Biochemist: What surface does the binder cover on this cytidyltransferase-like domain-containing protein from Emiliania huxleyi?

Structural biologist: An exposed strand edge and the helices beside it. All the structures and outcomes here are computed, and none comes from an assay.

Biochemist: The target sequence is MEWPGSSAKKVLVSGCFDLLHSGHVEFFQEAATLGELYVRIGTSDNVQALKGRAPMYSDEERLFMVRQIKGVHNAALSVGSGRFDFVEDAKELRPDIYFVNDDASQLEERMSLFEKARFSRDRSET

The starting minibinder is MREPVELLLQYLGSGAFRVVIYLNAGWEKFIDFLEYLAENHPDASPEEIFELLAEFAEENGIFIEFRRRR

Computed backbone of the complex, before any changes:
């Protein structure tokens, strides 16, 4: 029997979620095993500003589709802008977990060096 | 013994892993860190971001787990 408090973790994911496919569904369902899944979706305007082109589907379409995925507890458009557009949402949510897919473009590349830096701090290895 | 870490590094960035950042009581510090990155390191290289993230996590007791995708 589980303690009620241990199952009440808030899990935050963020992204554009354009052109949803099975990989996105797997990602969301995996996140939902960690707690209540809150999804924040980057607006078309923000994606345009960051990447130079808008998503294929509108804000409303992407939000509607994400809301239909089993395991999504709550979804909304991010209220912020910039690289970390979910920051203002996170201040309200106070998430326990931030869950990231390693194939996200810029984040994927930056996170790939995480283990290398740990080894460099402990001892230098080639 | 280094083998598991080398395999992780080989697969990182391939879509084979999920990154779990356990924020818990440290969520506010993580937000501050993201705002710091956006303001002070807008064009930081992947290596710089990784080093900054590792320092931040160590200083604040934030655990980062890599989970293999099923």
């Amino acid at each position: 029997m589980e303690w009620p408090g241990s199952s009440a973790k808030k899990v935050l994911v963020s992204g554009c979620f354009d052109l949803l496919h099975s990989g996105h569904v797997e990602f969301f369902q995996e996140a939902a095993t960690l707690g209540e899944l809150y999804v924040r979706i980057g607006t078309s305007d923000n994606v345009q500003a960051l990447k130079g082109r808008a998503p294929m589907y509108s804000d409303e379409e992407r939000l509607f589709m994400v809301r239909q995925i089993k395991g999504v507890h709550n979804a909304a458009l991010s209220v912020g802008s910039g690289r970390f557009d979910f920051v203002e949402d996170a201040k309200e949510l106070r998430p326990d977990i931030y869950f990231v897919n390693d194939d996200a473009s810029q984040l994927e590349e930056r996170m790939s060096l995480f283990e290398k830096a740990r080894f460099s701090r402990d001892r230098s290895e080639t | 013994m280094r083998e598991p870490v080398e395999l992780l590094l080989q697969y990182l960035g391939s879509g084979a892993f999920r990154v779990v950042i356990y924020l818990n009581a440290g969520w506010e510090k993580f937000i501050d860190f993201l705002e710091y990155l956006a303001e002070n390191h807008p064009d930081a290289s992947p290596e710089e971001i990784f080093e900054l993230l590792a320092e931040f996590a160590e200083e604040n007791g934030i655990f980062i787990e890599f989970r293999r995708r099923r």

Each design modifies the parent, the best so far. What does Tyr22Asp do?

Structural biologist: It is expected to be a much weaker binder. Tyr22, on the binder's first strand, rests against target Ile97; with aspartate, no reliable pose emerges. A charge probably suits that hydrophobic neighbour poorly.

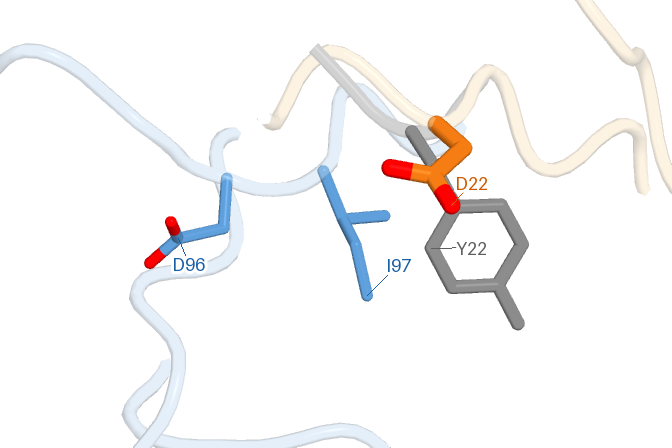
Tyr22Asp near target Asp96 and Ile97, with the old side chain gray, the new one orange and target residues blue. Here and below, any dashes link polar atoms that lie close in one sampled model; a bond that most other predictions lack is treated as absent in the text.

Biochemist: What about Ala16Ser, Val19Met and Ile31Phe?

Structural biologist: This design is expected to be a stronger binder and becomes the parent. On the second helix, Phe31 keeps isoleucine's contacts with target Val87, Ala90 and Lys91 and adds Leu12, Phe86 and Pro95, plausibly filling a hydrophobic pocket. Met19 reaches target Phe114, while Ser16 only grazes the surface. The pose shifts, and no single substitution can take the credit.

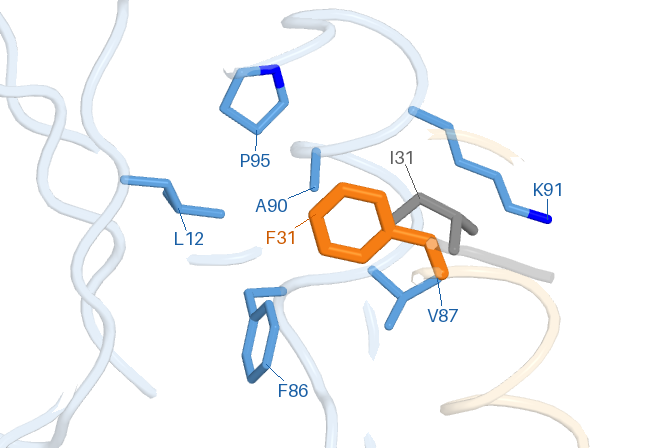
Ile31Phe among target Leu12, Phe86, Val87, Ala90, Lys91 and Pro95.

Biochemist: And Met19Phe, Glu47Met and Glu65Asp?

Structural biologist: A much weaker binder is expected. Phe19 adds packing against target Val100 and Asp102, Met47 reaches the target, and Asp65 pairs with target Arg118. But the binder moves, and its Phe17 stops packing against target Asp102. The extra bulk may disturb the strand's fit.

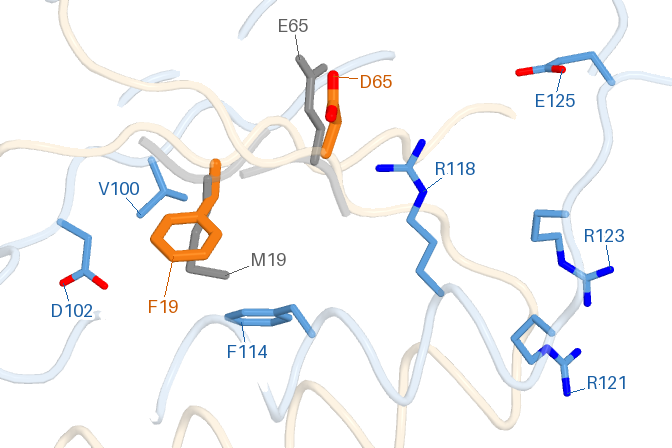
Met19Phe and Glu65Asp with target Val100, Asp102, Phe114 and Arg118.

Biochemist: Phe50Asp, Ala57Tyr and Glu58Asp, on the third helix?

Structural biologist: Together they are expected to give a weaker binder. Position 50 trades contact with target Phe114 for a salt bridge to Arg110, Tyr57 meets target Arg118, and Asp58 contributes little. Binder Asn24 loses its backbone hydrogen bond to target Asp96. The gains apparently fail to cover the losses.

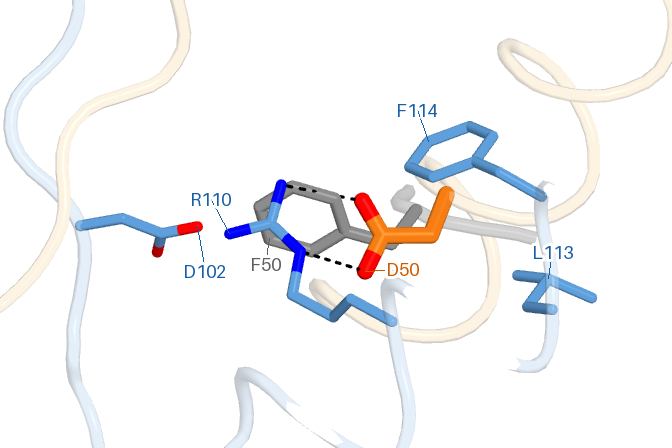
Phe50Asp near target Arg110 and Phe114.

Biochemist: How does Arg18Asn fare?

Structural biologist: It is expected to bind about as well as the parent. The salt bridge to target Glu30 becomes a hydrogen bond, while contacts with target Phe27, Phe99 and Asn101 persist. A neutral polar group seems sufficient.

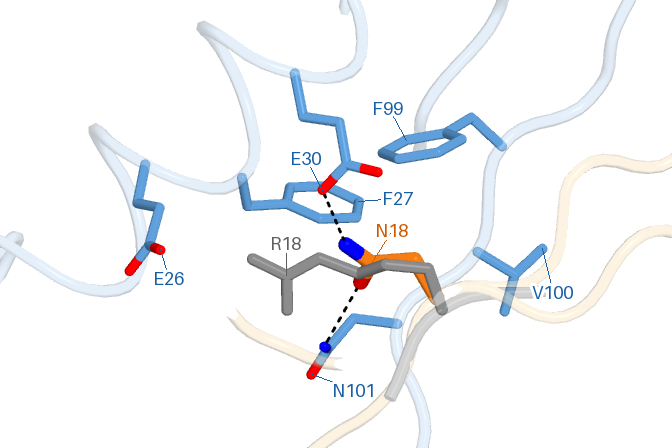
Arg18Asn beside target Phe27, Glu30, Phe99 and Asn101.

Biochemist: And Pro46Asn?

Structural biologist: That is expected to be a stronger binder, so it carries forward. Proline, early in the third helix, only brushes target Arg83, whereas asparagine hydrogen-bonds to it. The amide may anchor the helix, although the pose also shifts.

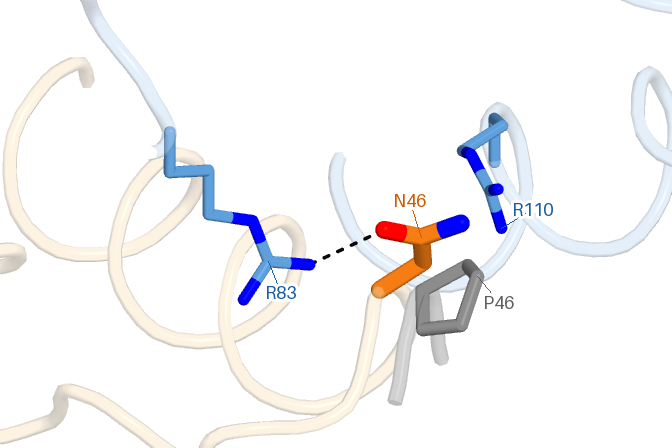
Pro46Asn with target Arg83 and Arg110.

Biochemist: What happens with Asn24Gly, Trp27Met and Lys29Glu?

Structural biologist: Predicted binding is essentially unchanged, so the parent stays. Gly24 gives up hydrogen bonds to target Lys9 and Asp96. Position 27 keeps target Arg94 and exchanges Lys91 for Pro95, and position 29 makes no lasting contact. New packing of binder Val20 and Leu23 against target Ile97 may compensate.

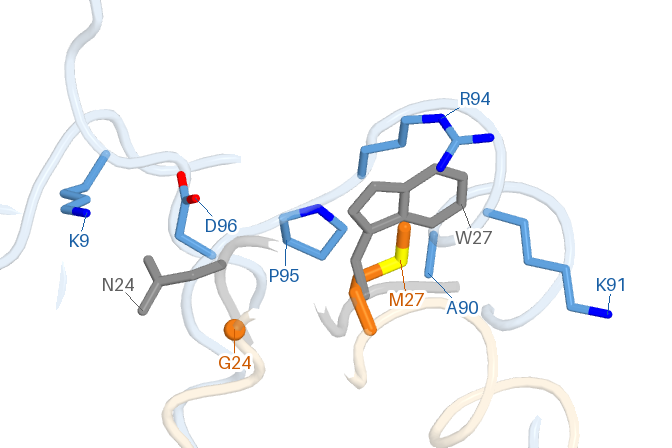
Asn24Gly and Trp27Met near target Lys9, Arg94, Pro95 and Asp96.

Biochemist: Glu3Arg, Gly26Asn and Glu47Arg?

Structural biologist: The result is expected to be a stronger binder and is the new parent. None of the three new residues touches the target consistently, but replacing Glu47 removes a likely repulsion from target Glu109. The pose adjusts, with binder Met19 now packing against target Val100 and binder Val20 against Ile97. Charge relief is plausible, though not isolated.

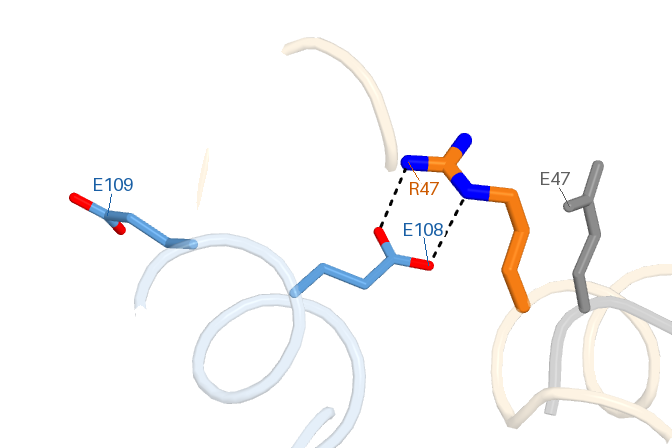
Glu47Arg near target Glu108 and Glu109.

Biochemist: What does Trp27Met do alone?

Structural biologist: It is expected to be neither stronger nor weaker. Methionine again keeps target Arg94 and swaps Lys91 for Pro95, while binder Glu28 gains a salt bridge to that arginine. The large ring seems dispensable.

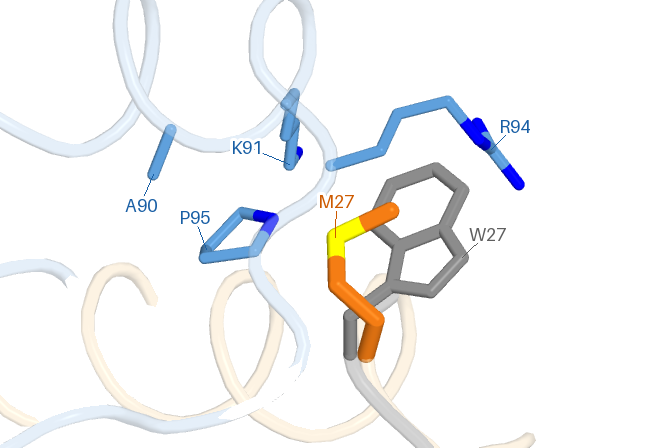
Trp27Met with target Lys91, Arg94 and Pro95.

Biochemist: And Asn24Gly, Trp27Met and Ala38Gly together?

Structural biologist: The expected strength stays about level. Gly24 loses the backbone bond to target Asp96, Gly38 largely lets go of target Phe84, and Met27 sits as before. These edge contacts appear negotiable.

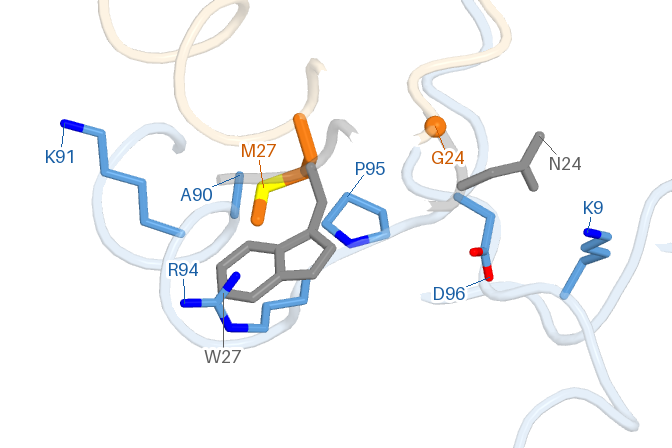
Asn24Gly and Trp27Met beside target Arg94, Pro95 and Asp96.

Biochemist: What about Gly15Arg, Phe31Tyr and Leu34Ile?

Structural biologist: That design is expected to be a much weaker binder. Of phenylalanine's target partners, Tyr31 keeps only Val87 and Lys91. Ile34 loses target Phe86, and Arg15 finds no stable partner. Burying a hydroxyl in that pocket is probably costly, and a branched isoleucine may fit less well, but their effects cannot be separated.

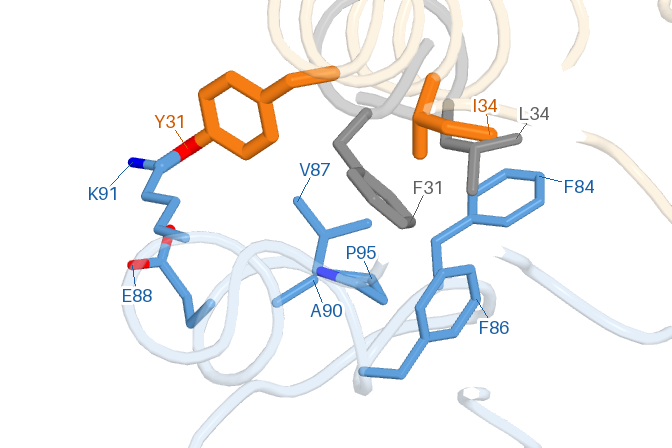
Phe31Tyr and Leu34Ile against target Phe84, Phe86, Val87 and Lys91.

Biochemist: Ser16Thr?

Structural biologist: We expect a weaker binder. Both loop residues only skim the area around target Asp102, so local contacts explain little. The pose shifts, and binder Val20 loses target Ile97.

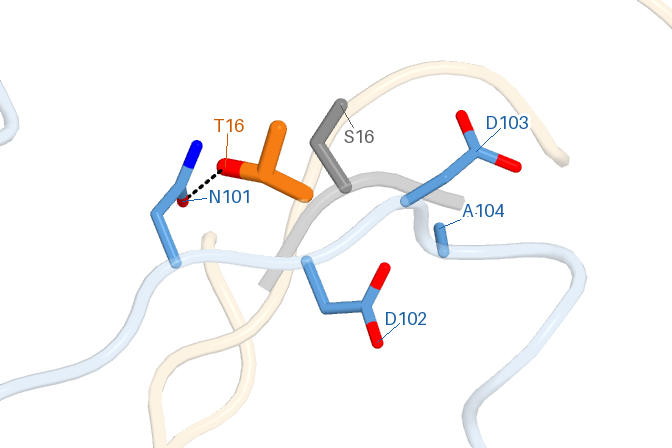
Ser16Thr near target Asn101, Asp102 and Asp103, with the old binder overlaid on the new pose.

Biochemist: Gly15Pro, Phe17Met and Tyr22Ala?

Structural biologist: This combination is expected to be a much weaker binder. Pro15 gains a backbone bond to target Ala104, but Met17 keeps only a backbone bond to target Asp102, without the ring's packing, and Ala22 loses target Ile97. As with Tyr22Asp, removing that cover may matter.

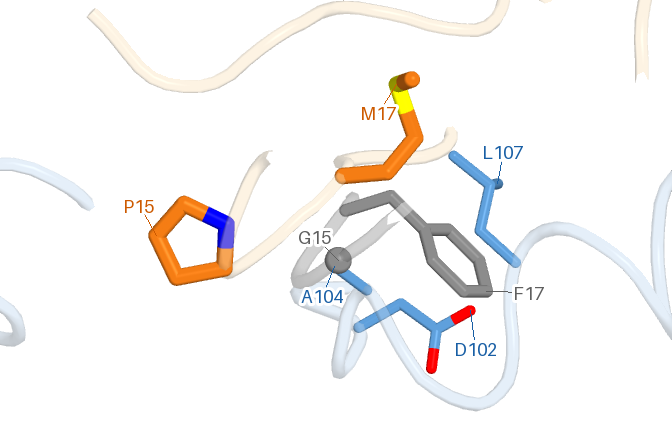
Gly15Pro and Phe17Met near target Asp102 and Ala104, with the old binder overlaid on the new pose.

Biochemist: And Phe17Lys, Met19Val and Val20Asp?

Structural biologist: A much weaker binder is expected, with no dependable pose. All three lie on the pairing strand. Valine at 19 is already present in the starting design, so suspicion falls on the new charges, especially Asp20, which replaces a valine nestled among target Leu34, Ile97 and Phe99.

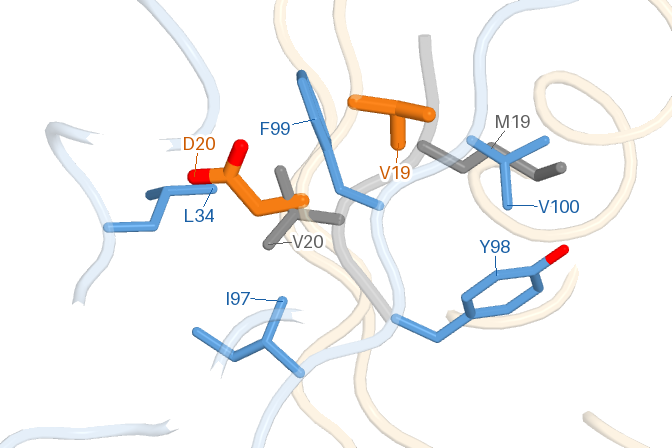
Val20Asp and Met19Val by target Leu34, Ile97, Phe99 and Val100, with the variant overlaid on the earlier pose.

Biochemist: Met19Leu, Glu35Arg and Phe50Leu?

Structural biologist: They are expected to make a weaker binder. Leu19 keeps its contacts with target Val100, while Leu50 moves from target Val100 and Asp102 to Leu107. Position 35 loses its salt bridge to target Lys91; arginine pairs with target Glu88 instead but sits near that lysine, a possible repulsion.

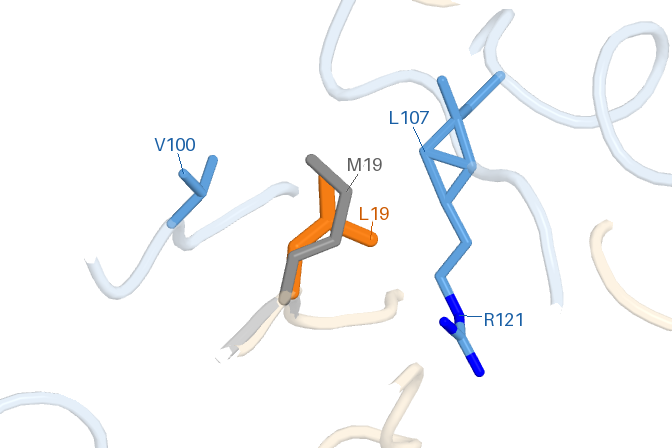
Met19Leu near target Val100 and Leu107, with the old binder overlaid on the new pose.

Biochemist: What does Phe50Lys do?

Structural biologist: It is expected to bind comparably. Lysine loses target Val100 but still lies against Asp102, so an aromatic ring seems unnecessary here.

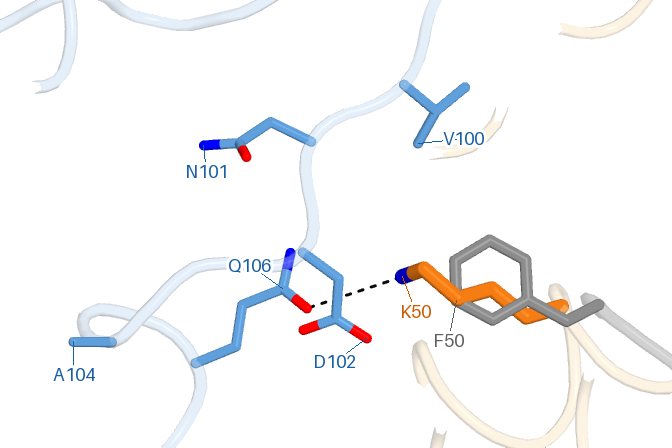
Phe50Lys near target Val100 and Asp102.

Biochemist: And Glu51Ile?

Structural biologist: No real change in binding is expected. Neither side chain at this third-helix position holds a contact with the target.

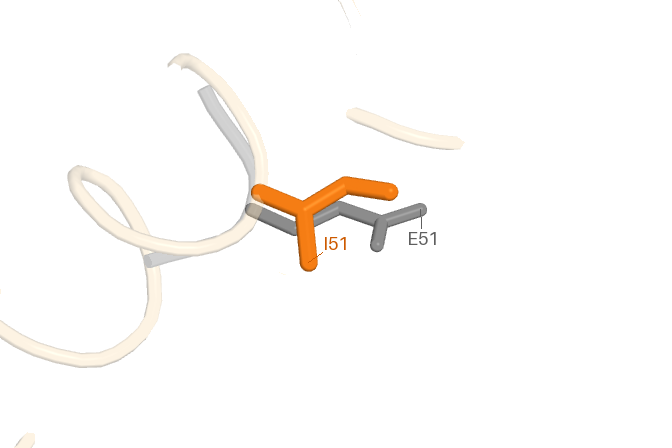
Glu51Ile, with no target residue close enough to draw.

Biochemist: Which design is best overall?

Structural biologist: The one carrying Glu3Arg, Ala16Ser, Val19Met, Gly26Asn, Ile31Phe, Pro46Asn and Glu47Arg. It is expected to be a much stronger binder than the start, and its sequence is MRRPVELLLQYLGSGSFRMVIYLNANWEKFFDFLEYLAENHPDASNREIFELLAEFAEENGIFIEFRRRR

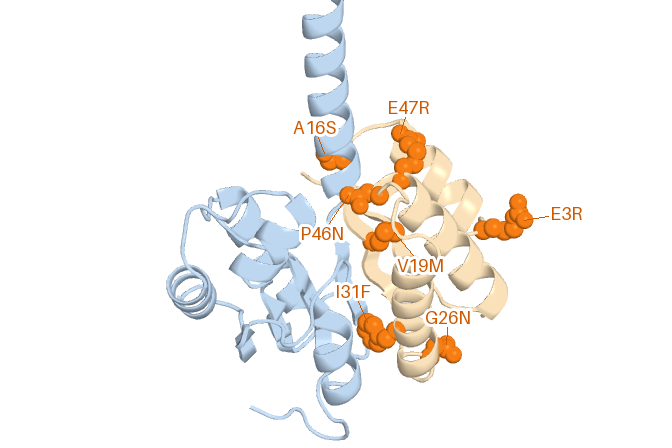
The final complex, with the target pale blue, the binder pale orange and the changed side chains as orange spheres.

Biochemist: So what does this target want?

Structural biologist: The predictions favor a strand whose backbone pairs with target Asp96, Tyr98, Val100 and Asp102, with binder Val20 and Tyr22 covering target Ile97 and binder Phe17 against Asp102. On the second helix, they favor hydrophobic Phe31 and Leu34 around target Phe86 and Val87, and an acidic position 35 facing target Lys91. Asparagine at 46 suits target Arg83. Binder positions 18, 24, 27, 50 and 51 tolerate some change.

The predictions argue against aspartate at binder position 22. More tentatively, since these come from combined substitutions, they disfavor charge at 20, a ring at 19, a hydroxyl at 31 and an acid at 47. Even threonine for serine at 16 is predicted to weaken binding.